Side-chain replacements in a nanobody modelled against a Pseudodesulfovibrio ATPase domain

Target, a histidine kinase/HSP90-like ATPase domain-containing protein from Pseudodesulfovibrio: MQAIVRWVVMPRRADVAIINAGLEAWMAVERFAPIDSRRLQVCVEGVFSYCVGAIRAGGGAEDIAVTLFRIDERLRVLIQHSGPPGEWDDCLKLDGCPSIKRTSFDAMGLFIARELLHSLSCDSRYDMAAGASLRTYDLAYLPGQGSVPR

Starting binder, a nanobody of 124 residues: QVQLVESGGGLVQAGGSLKVSCAASGRVLLPVIMAWFRQAPGKEREFVSGISLIGTPYYADSVKGRFTISRDNTKNTVSLQMDSLKPEDTAVYYCAASDTIIDDVSDPENYAYWGQGTQVTVSS

Here is the predicted structure of the unmutated complex.
Amino acid sequence: MQAIVRWVVMPRRADVAIINAGLEAWMAVERFAPIDSRRLQVCVEGVFSYCVGAIRAGGGAEDIAVTLFRIDERLRVLIQHSGPPGEWDDCLKLDGCPSIKRTSFDAMGLFIARELLHSLSCDSRYDMAAGASLRTYDLAYLPGQGSVPR
Amino acid sequence: QVQLVESGGGLVQAGGSLKVSCAASGRVLLPVIMAWFRQAPGKEREFVSGISLIGTPYYADSVKGRFTISRDNTKNTVSLQMDSLKPEDTAVYYCAASDTIIDDVSDPENYAYWGQGTQVTVSS
Repeated sequence: MQAIVRWVVMPRRADVAIINAGLEAWMAVERFAPIDSRRLQVCVEGVFSYCVGAIRAGGGAEDIAVTLFRIDERLRVLIQHSGPPGEWDDCLKLDGCPSIKRTSFDAMGLFIARELLHSLSCDSRYDMAAGASLRTYDLAYLPGQGSVPR
Repeated sequence: QVQLVESGGGLVQAGGSLKVSCAASGRVLLPVIMAWFRQAPGKEREFVSGISLIGTPYYADSVKGRFTISRDNTKNTVSLQMDSLKPEDTAVYYCAASDTIIDDVSDPENYAYWGQGTQVTVSS
């Protein structure tokens, strides 16, 4: 599986705009529907912001790498960093997070992403080259056939 | 480009009910949060209620149990059902929207789009 594009940015919420501008441009050139572009952008922002929160809470400043892949009509976005785990990472591994979406502002973006994505998972592996554990959030997006909007 | 248009305001007696609605028109940005704020004369604008793209509602303590927010993503419309109205609910009610993830739904500075407001008056 070969990356289409990879961004490496500092853990700042505002910097997701750079990534999403690139996503929007690439998806327009590849003729994805604008609604699919916006849905994926919201998902990327949600998971990216969640990662920024975890890094900042740990007192660190680890870079975040975001990589876009395409397999047929399916899109995958990997969001990776070597910072600490987020509060909800264990729920993502179990694929059975509690339904507390109604009560938490802190998790808004993560739960929106879970509803819009085909799947959202998290894995952690020791990376010998980096000398640190690498956390990978795997965002699988299946573009819908636009049923109504146009 | 994005325009928020409120409707449904008016005059009602204390204890009564009223429904206000807001529709986003123009170029659709997929509003992540839609919210209601209100401002009474001589007071600062305050958060009333909000609702996320996936239907998660948020309420100010002063309206919990009396107000119900709902959202129709097909039309990008948000509605606020206001029951058991009190004179202190009298205000101009503003619709607001954000097209990005925000970390505090009650902070008006987090919203890029605003309607012109609709008057709600509750008489004693």

The site was largely helical, with nonpolar target residues (Val42, Phe105, Met108, Ile112) alongside charged ones (Arg13, Arg38, Glu45, Glu115). The binder's CDR1 lay against the target stretch from Ile35 to Val42, CDR2 mainly against Phe105 to Leu116, and CDR3 reached Arg13 and Glu45. Numbering ran sequentially along each chain, without an antibody scheme.

All structures and effects on binding came from prediction, not from laboratory measurement. Each mutant carried replacements in the binder and was compared with the template, the best design up to that point.

1. Ile54Lys, Ile101His and Asp103Trp were strongly disfavored by the calculation. The mutant could not be placed reliably on the target. In the template, Ile54 of CDR2 rested on target Phe111, Ile112 and Glu115, while in CDR3 Ile101 lay against target Glu45 and Gly109, and Asp103 formed a salt bridge with target Arg13. Polar groups at the two isoleucine positions may have been costly.

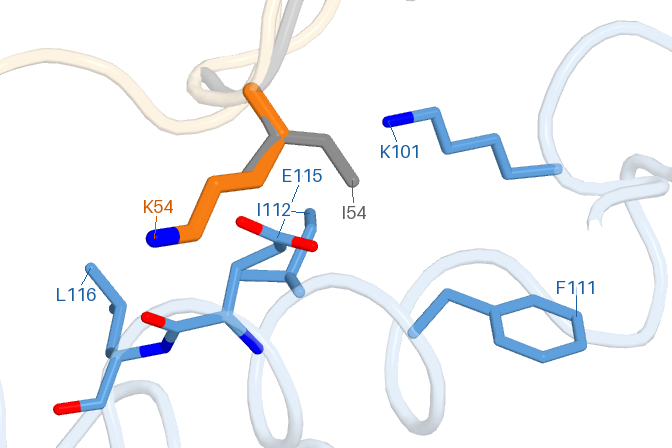
Ile54Lys laid onto the template's pose near target Phe111, Ile112 and Glu115, with the old side chain gray, the new one orange and target residues blue. Each close-up shows one of several predicted models, with close polar atoms joined by dashes; the discussion ignores those that don't recur across predictions.

2. Leu29Ala and Leu30Val, in CDR1, were predicted to impair binding severely. Leu30 had covered target Ile35, Arg38 and Arg39, whereas the shorter valine made no lasting contact, probably for lack of reach. Ala29 only grazed target Ile35, and the backbone of binder Ile101 lost its hydrogen bond to target Glu45.

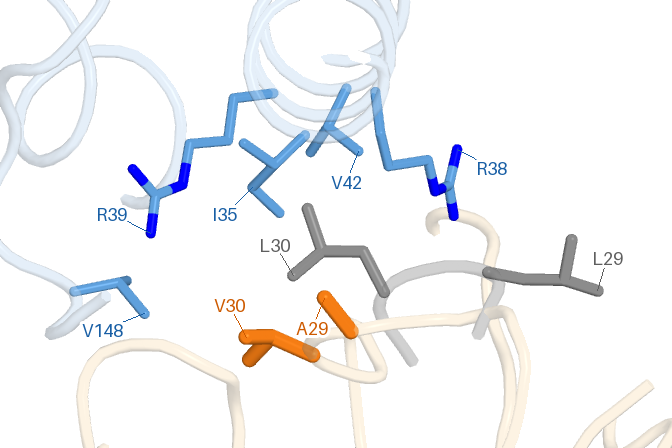
Leu30Val and Leu29Ala with target Ile35, Arg38 and Arg39.

3. Leu30Arg with Tyr58Val was heavily disfavored by the calculation. The binder shifted, and Arg30 formed a salt bridge with target Glu115 in place of leucine's packing. In CDR2, Val58 lost the tyrosine's contacts with target Phe105 and Met108. The new charge pair apparently did not repay these losses.

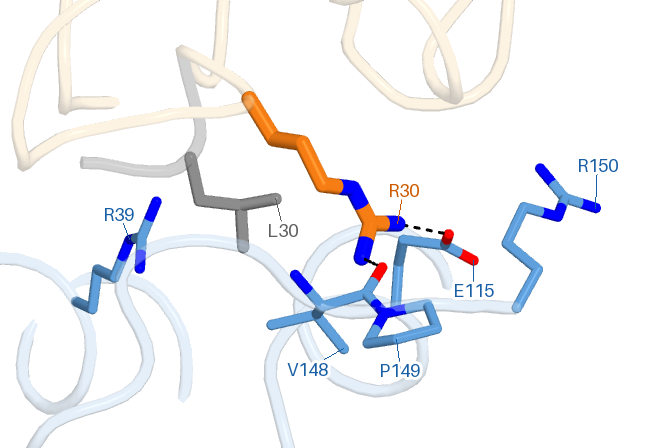
Leu30Arg with target Arg39 and Glu115, the old binder laid onto the new pose.

4. Leu29Ile and Pro57Tyr left predicted binding about the same, and the template was retained. Neither original residue had a steady contact. Ile29 gained none, and Tyr57 in CDR2 merely brushed target Lys101, Arg102 and Phe105, suggesting that both positions were peripheral.

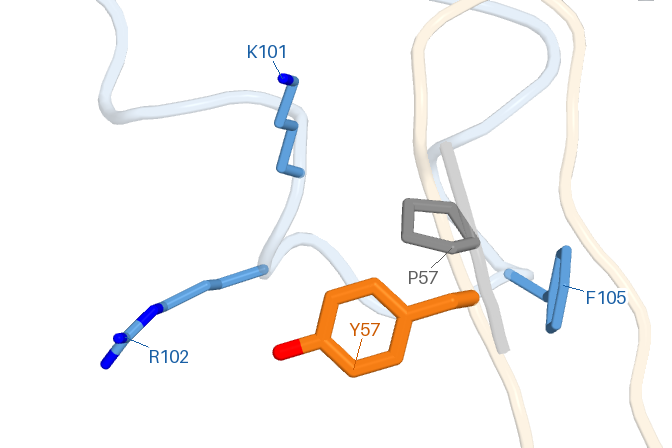
Pro57Tyr with target Lys101, Arg102 and Phe105.

5. Leu53Thr, Tyr58Phe and Ile101Gly were predicted to impair binding greatly. No dependable pose emerged. Leu53 in CDR2 had packed against target Ile112 and Leu116; threonine offered less nonpolar surface, and glycine removed the side chain at 101 altogether. Both losses plausibly mattered more than the missing hydroxyl at 58.

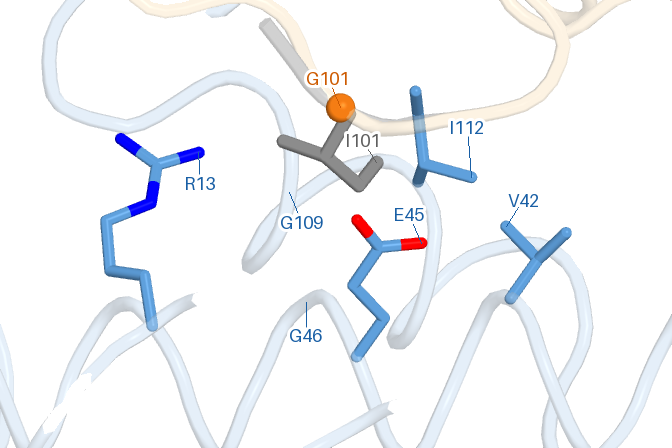
Ile101Gly laid onto the template's pose near target Val42, Glu45 and Gly109.

6. Ser52Trp, Leu53Ile and Tyr59Asp, all in CDR2, were favored by the calculation, and this mutant became the template. Where serine had just reached target Ile112, tryptophan packed against both Met108 and Ile112. Ile53 kept target Ile112 but lost Leu116, and position 59 stayed out of contact. Binder Ile54 and Thr56 now also met target Met108, while Ile33 and Tyr58 left it. Covering nonpolar surface with a broad ring was a likely benefit, though it was not tested alone.

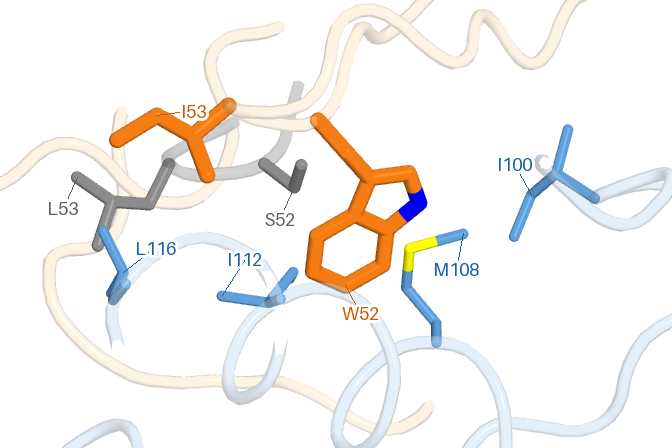
Leu53Ile and Ser52Trp with target Met108, Ile112 and Leu116.

7. Ile33Phe and Gly55Gln were predicted to improve binding, and both were carried forward. Position 33 in CDR1 had no steady contact before or after. In CDR2, Gln55 reached the target's C-terminal tail, which glycine had not engaged, packing on Pro149 and hydrogen-bonding to the backbone of Pro149 and Arg150. Binder Ile53 also gained target Val148. Glutamine's length and amide seemed well suited to exposed backbone.

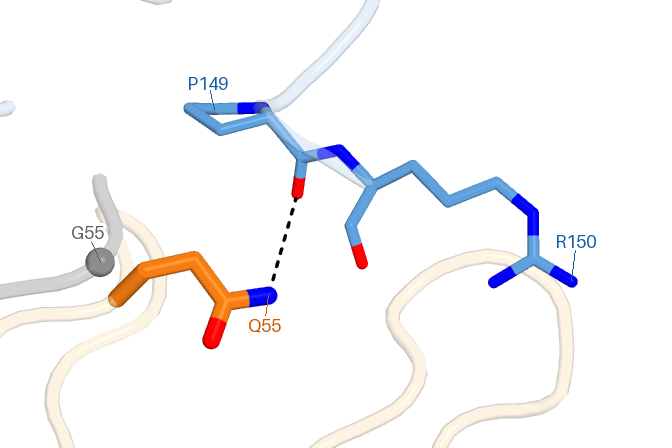
Gly55Gln with target Pro149 and Arg150.

8. Trp52Ser, Gln55Gly and Asp59Tyr were sharply disfavored by the calculation. These reversions left Ser52 scarcely in contact with target Met108 and removed the hydrogen bonds from position 55 to the tail. Position 59 touched nothing steadily in either form, so the first two replacements were the likelier causes.

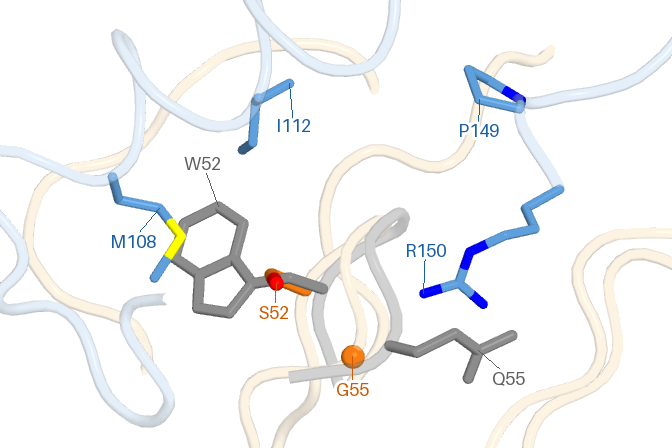
Trp52Ser and Gln55Gly with target Met108, Ile112, Pro149 and Arg150.

9. Ile54Phe, Thr100Phe and Ile101Ser were predicted to impair binding markedly. The model found no convincing arrangement of the complex. Ile54 had nestled among target Met108, Phe111, Ile112 and Glu115, where a rigid ring may not have fitted. In CDR3, Thr100 had only skimmed target Arg38 and Glu45, but Ile101 had packed against target Val42, Glu45, Phe105 and Gly109, a surface that serine could hardly cover.

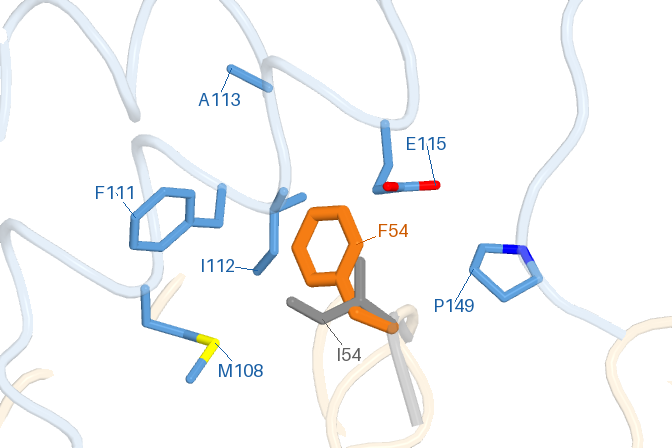
Ile54Phe laid onto the template's pose near target Met108, Phe111, Ile112 and Glu115.

10. Leu29Ile, Thr56Val and Ile102Ser were strongly disfavored by the calculation. The pose moved: position 29 went from target Pro34 to Ile35, and position 56 from target Met108 to Arg102. Binder Leu30 lost target Ile35 and Arg38, while position 102 in CDR3 still only grazed target Phe105. The contacts did not reveal which replacement caused the shift.

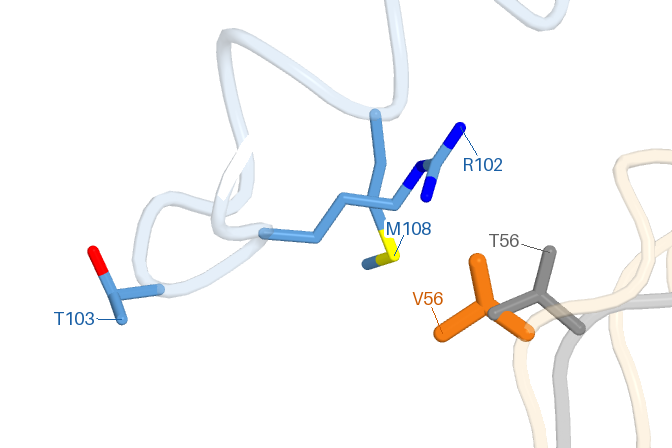
Thr56Val with target Arg102, Thr103 and Met108.

11. Leu30Ile, Ile54Ala and Ile102Ala were predicted to impair binding severely. The pose became uncertain. Ile102 had made little contact, but Leu30 had spanned target Ile35, Arg38, Arg39 and Val42, and Ile54 had lain against target Met108 and its neighbors. Reshaping one and truncating the other probably weakened both CDR1 and CDR2.

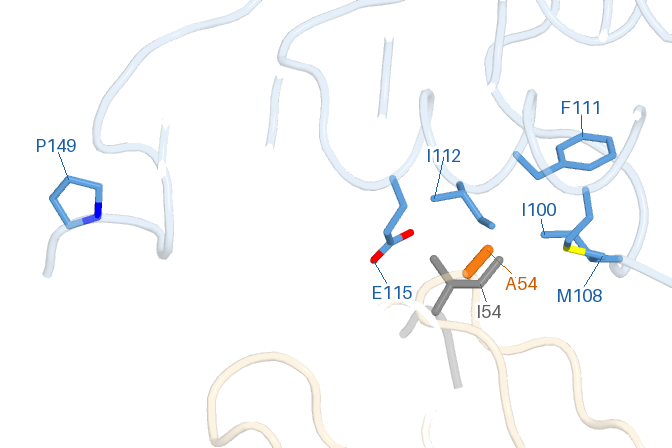
Ile54Ala with target Met108, Phe111, Ile112 and Glu115.

12. Leu30Ile, Tyr58Asn and Asp103Ser were heavily disfavored by the calculation. In a displaced pose, Ile30 made a backbone hydrogen bond to target Arg39 but packed on Ser147 and Val148, away from leucine's patch. Ser103 lost the aspartate's contact with target Phe105, and position 58 remained unengaged. Leucine's shape seemed to matter at 30, since isoleucine was just as large and nonpolar.

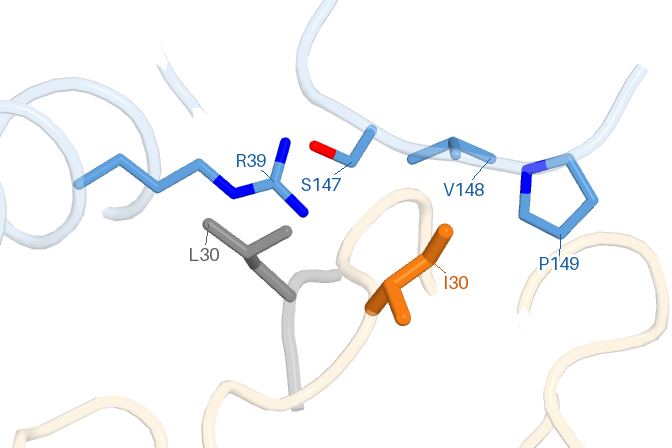
Leu30Ile with target Arg39, Ser147 and Val148, the old binder laid onto the new pose.

13. Trp52Ser, Gln55Arg and Thr100Gly were predicted to impair binding. Ser52 kept only faint contact with target Met108 and Ile112, and Gly100, like threonine, skimmed target Arg38 and Glu45. Arg55 lost target Pro149 but still hydrogen-bonded to the backbone of Arg150. That remaining link might explain why the penalty was milder than in mutant 8.

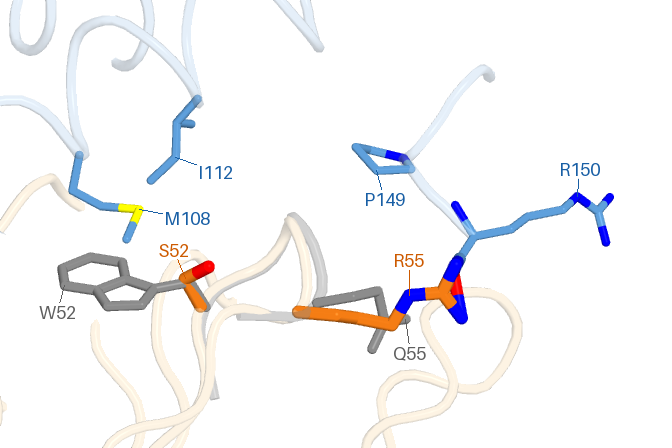
Gln55Arg and Trp52Ser with target Met108, Ile112, Pro149 and Arg150.

14. Val105Gly and Ser106Asp, in CDR3, made little difference to the calculation and were not kept. Neither original residue held the target steadily in this template. Binder Gly105 brushed target Phe105, and Asp106 stayed clear. Binder Phe33, Tyr58 and Ile102 gained contact with that same ring without a predicted benefit.

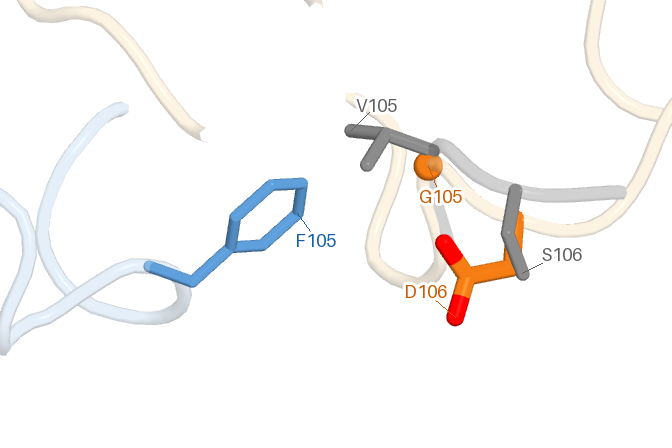
Binder Val105Gly and Ser106Asp with target Phe105.

15. Ile54Ala, Gln55Gly and Thr56Leu were predicted to impair binding greatly. Ala54 retained target Ile112 and Glu115 but lost Met108 and Phe111, while Leu56 met target Met108 as threonine had. Gly55 no longer held the tail, and binder Ile53 and framework Asn73 also let go of it, suggesting that these contacts supported one another.

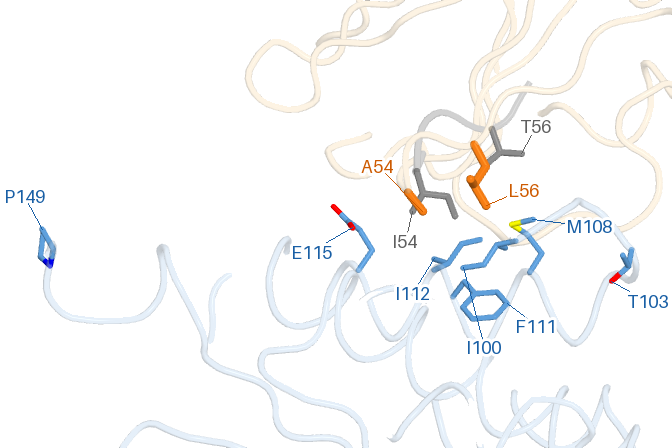
Ile54Ala and Thr56Leu with target Met108, Phe111, Ile112 and Glu115.

16. Ile101Met, Asp103Phe and Asn110Ser, all in CDR3, were favored by the calculation, giving a new template. Met101 kept isoleucine's contacts with target Glu45, Phe105 and Gly109, exchanged Val42 for Ile112, and added a backbone hydrogen bond to Arg13. Phe103 packed on target Phe105, plausibly a better partner for that ring than aspartate, and position 110 stayed out of contact. Binder Thr100 gained a hydrogen bond to target Glu45, and Ile102 settled on target Val16 and Glu45. Methionine's flexibility may have helped seat the loop, but no replacement was isolated.

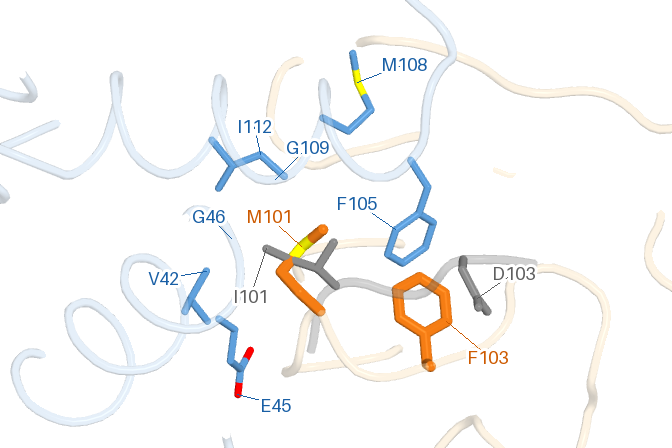
Ile101Met and Asp103Phe with target Val42, Glu45, Phe105 and Ile112.

17. Ile53Val, Thr56Asp and Ile102Phe were predicted to impair binding. Each kept its target partners: Ile112 and Val148 for position 53, Met108 for 56, and Val16 and Glu45 for 102. However, binder Thr100 lost its hydrogen bond to target Glu45. That loss, or a charge beside nonpolar Met108, could have contributed.

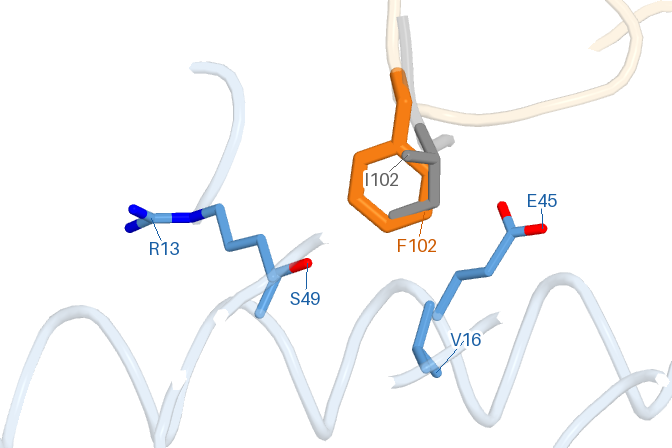
Ile102Phe with target Val16 and Glu45.

The best design overall was mutant 16, which combined the replacements from mutants 6, 7 and 16. Its modelled interface was confident, and the calculation favored it far above the starting binder.

Final sequence: QVQLVESGGGLVQAGGSLKVSCAASGRVLLPVFMAWFRQAPGKEREFVSGIWIIQTPYDADSVKGRFTISRDNTKNTVSLQMDSLKPEDTAVYYCAASDTMIFDVSDPESYAYWGQGTQVTVSS

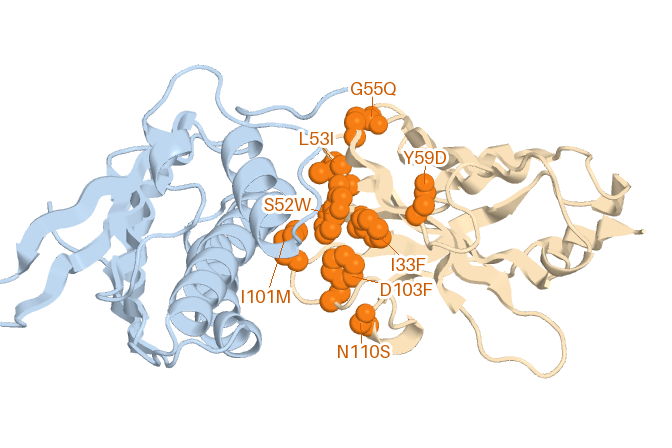
The final complex, with the target pale blue, the binder pale orange and side chains differing from the start as orange spheres.

For this target, the predictions favored nonpolar coverage of Phe105, Met108, Phe111 and Ile112. The binder supplied it with a broad aromatic at 52, branched aliphatics at 53 and 54, a long flexible side chain at 101 and an aromatic at 103. Leucine at binder position 30 suited target Arg38, Arg39 and Val42. Around this packing, the favored design used hydrogen bonds: Gln55 and Asn73 to the backbone of the target's tail, Thr100 to target Glu45, and the Met101 backbone to target Arg13 and Glu45.

The calculation disfavored every mutant that replaced Leu30, Ile54 or Thr56, returned Trp52 to serine, removed Gln55, or put glycine, serine or histidine at 101. Because replacements always came in groups, these were patterns to avoid rather than isolated effects, and all remained predictions.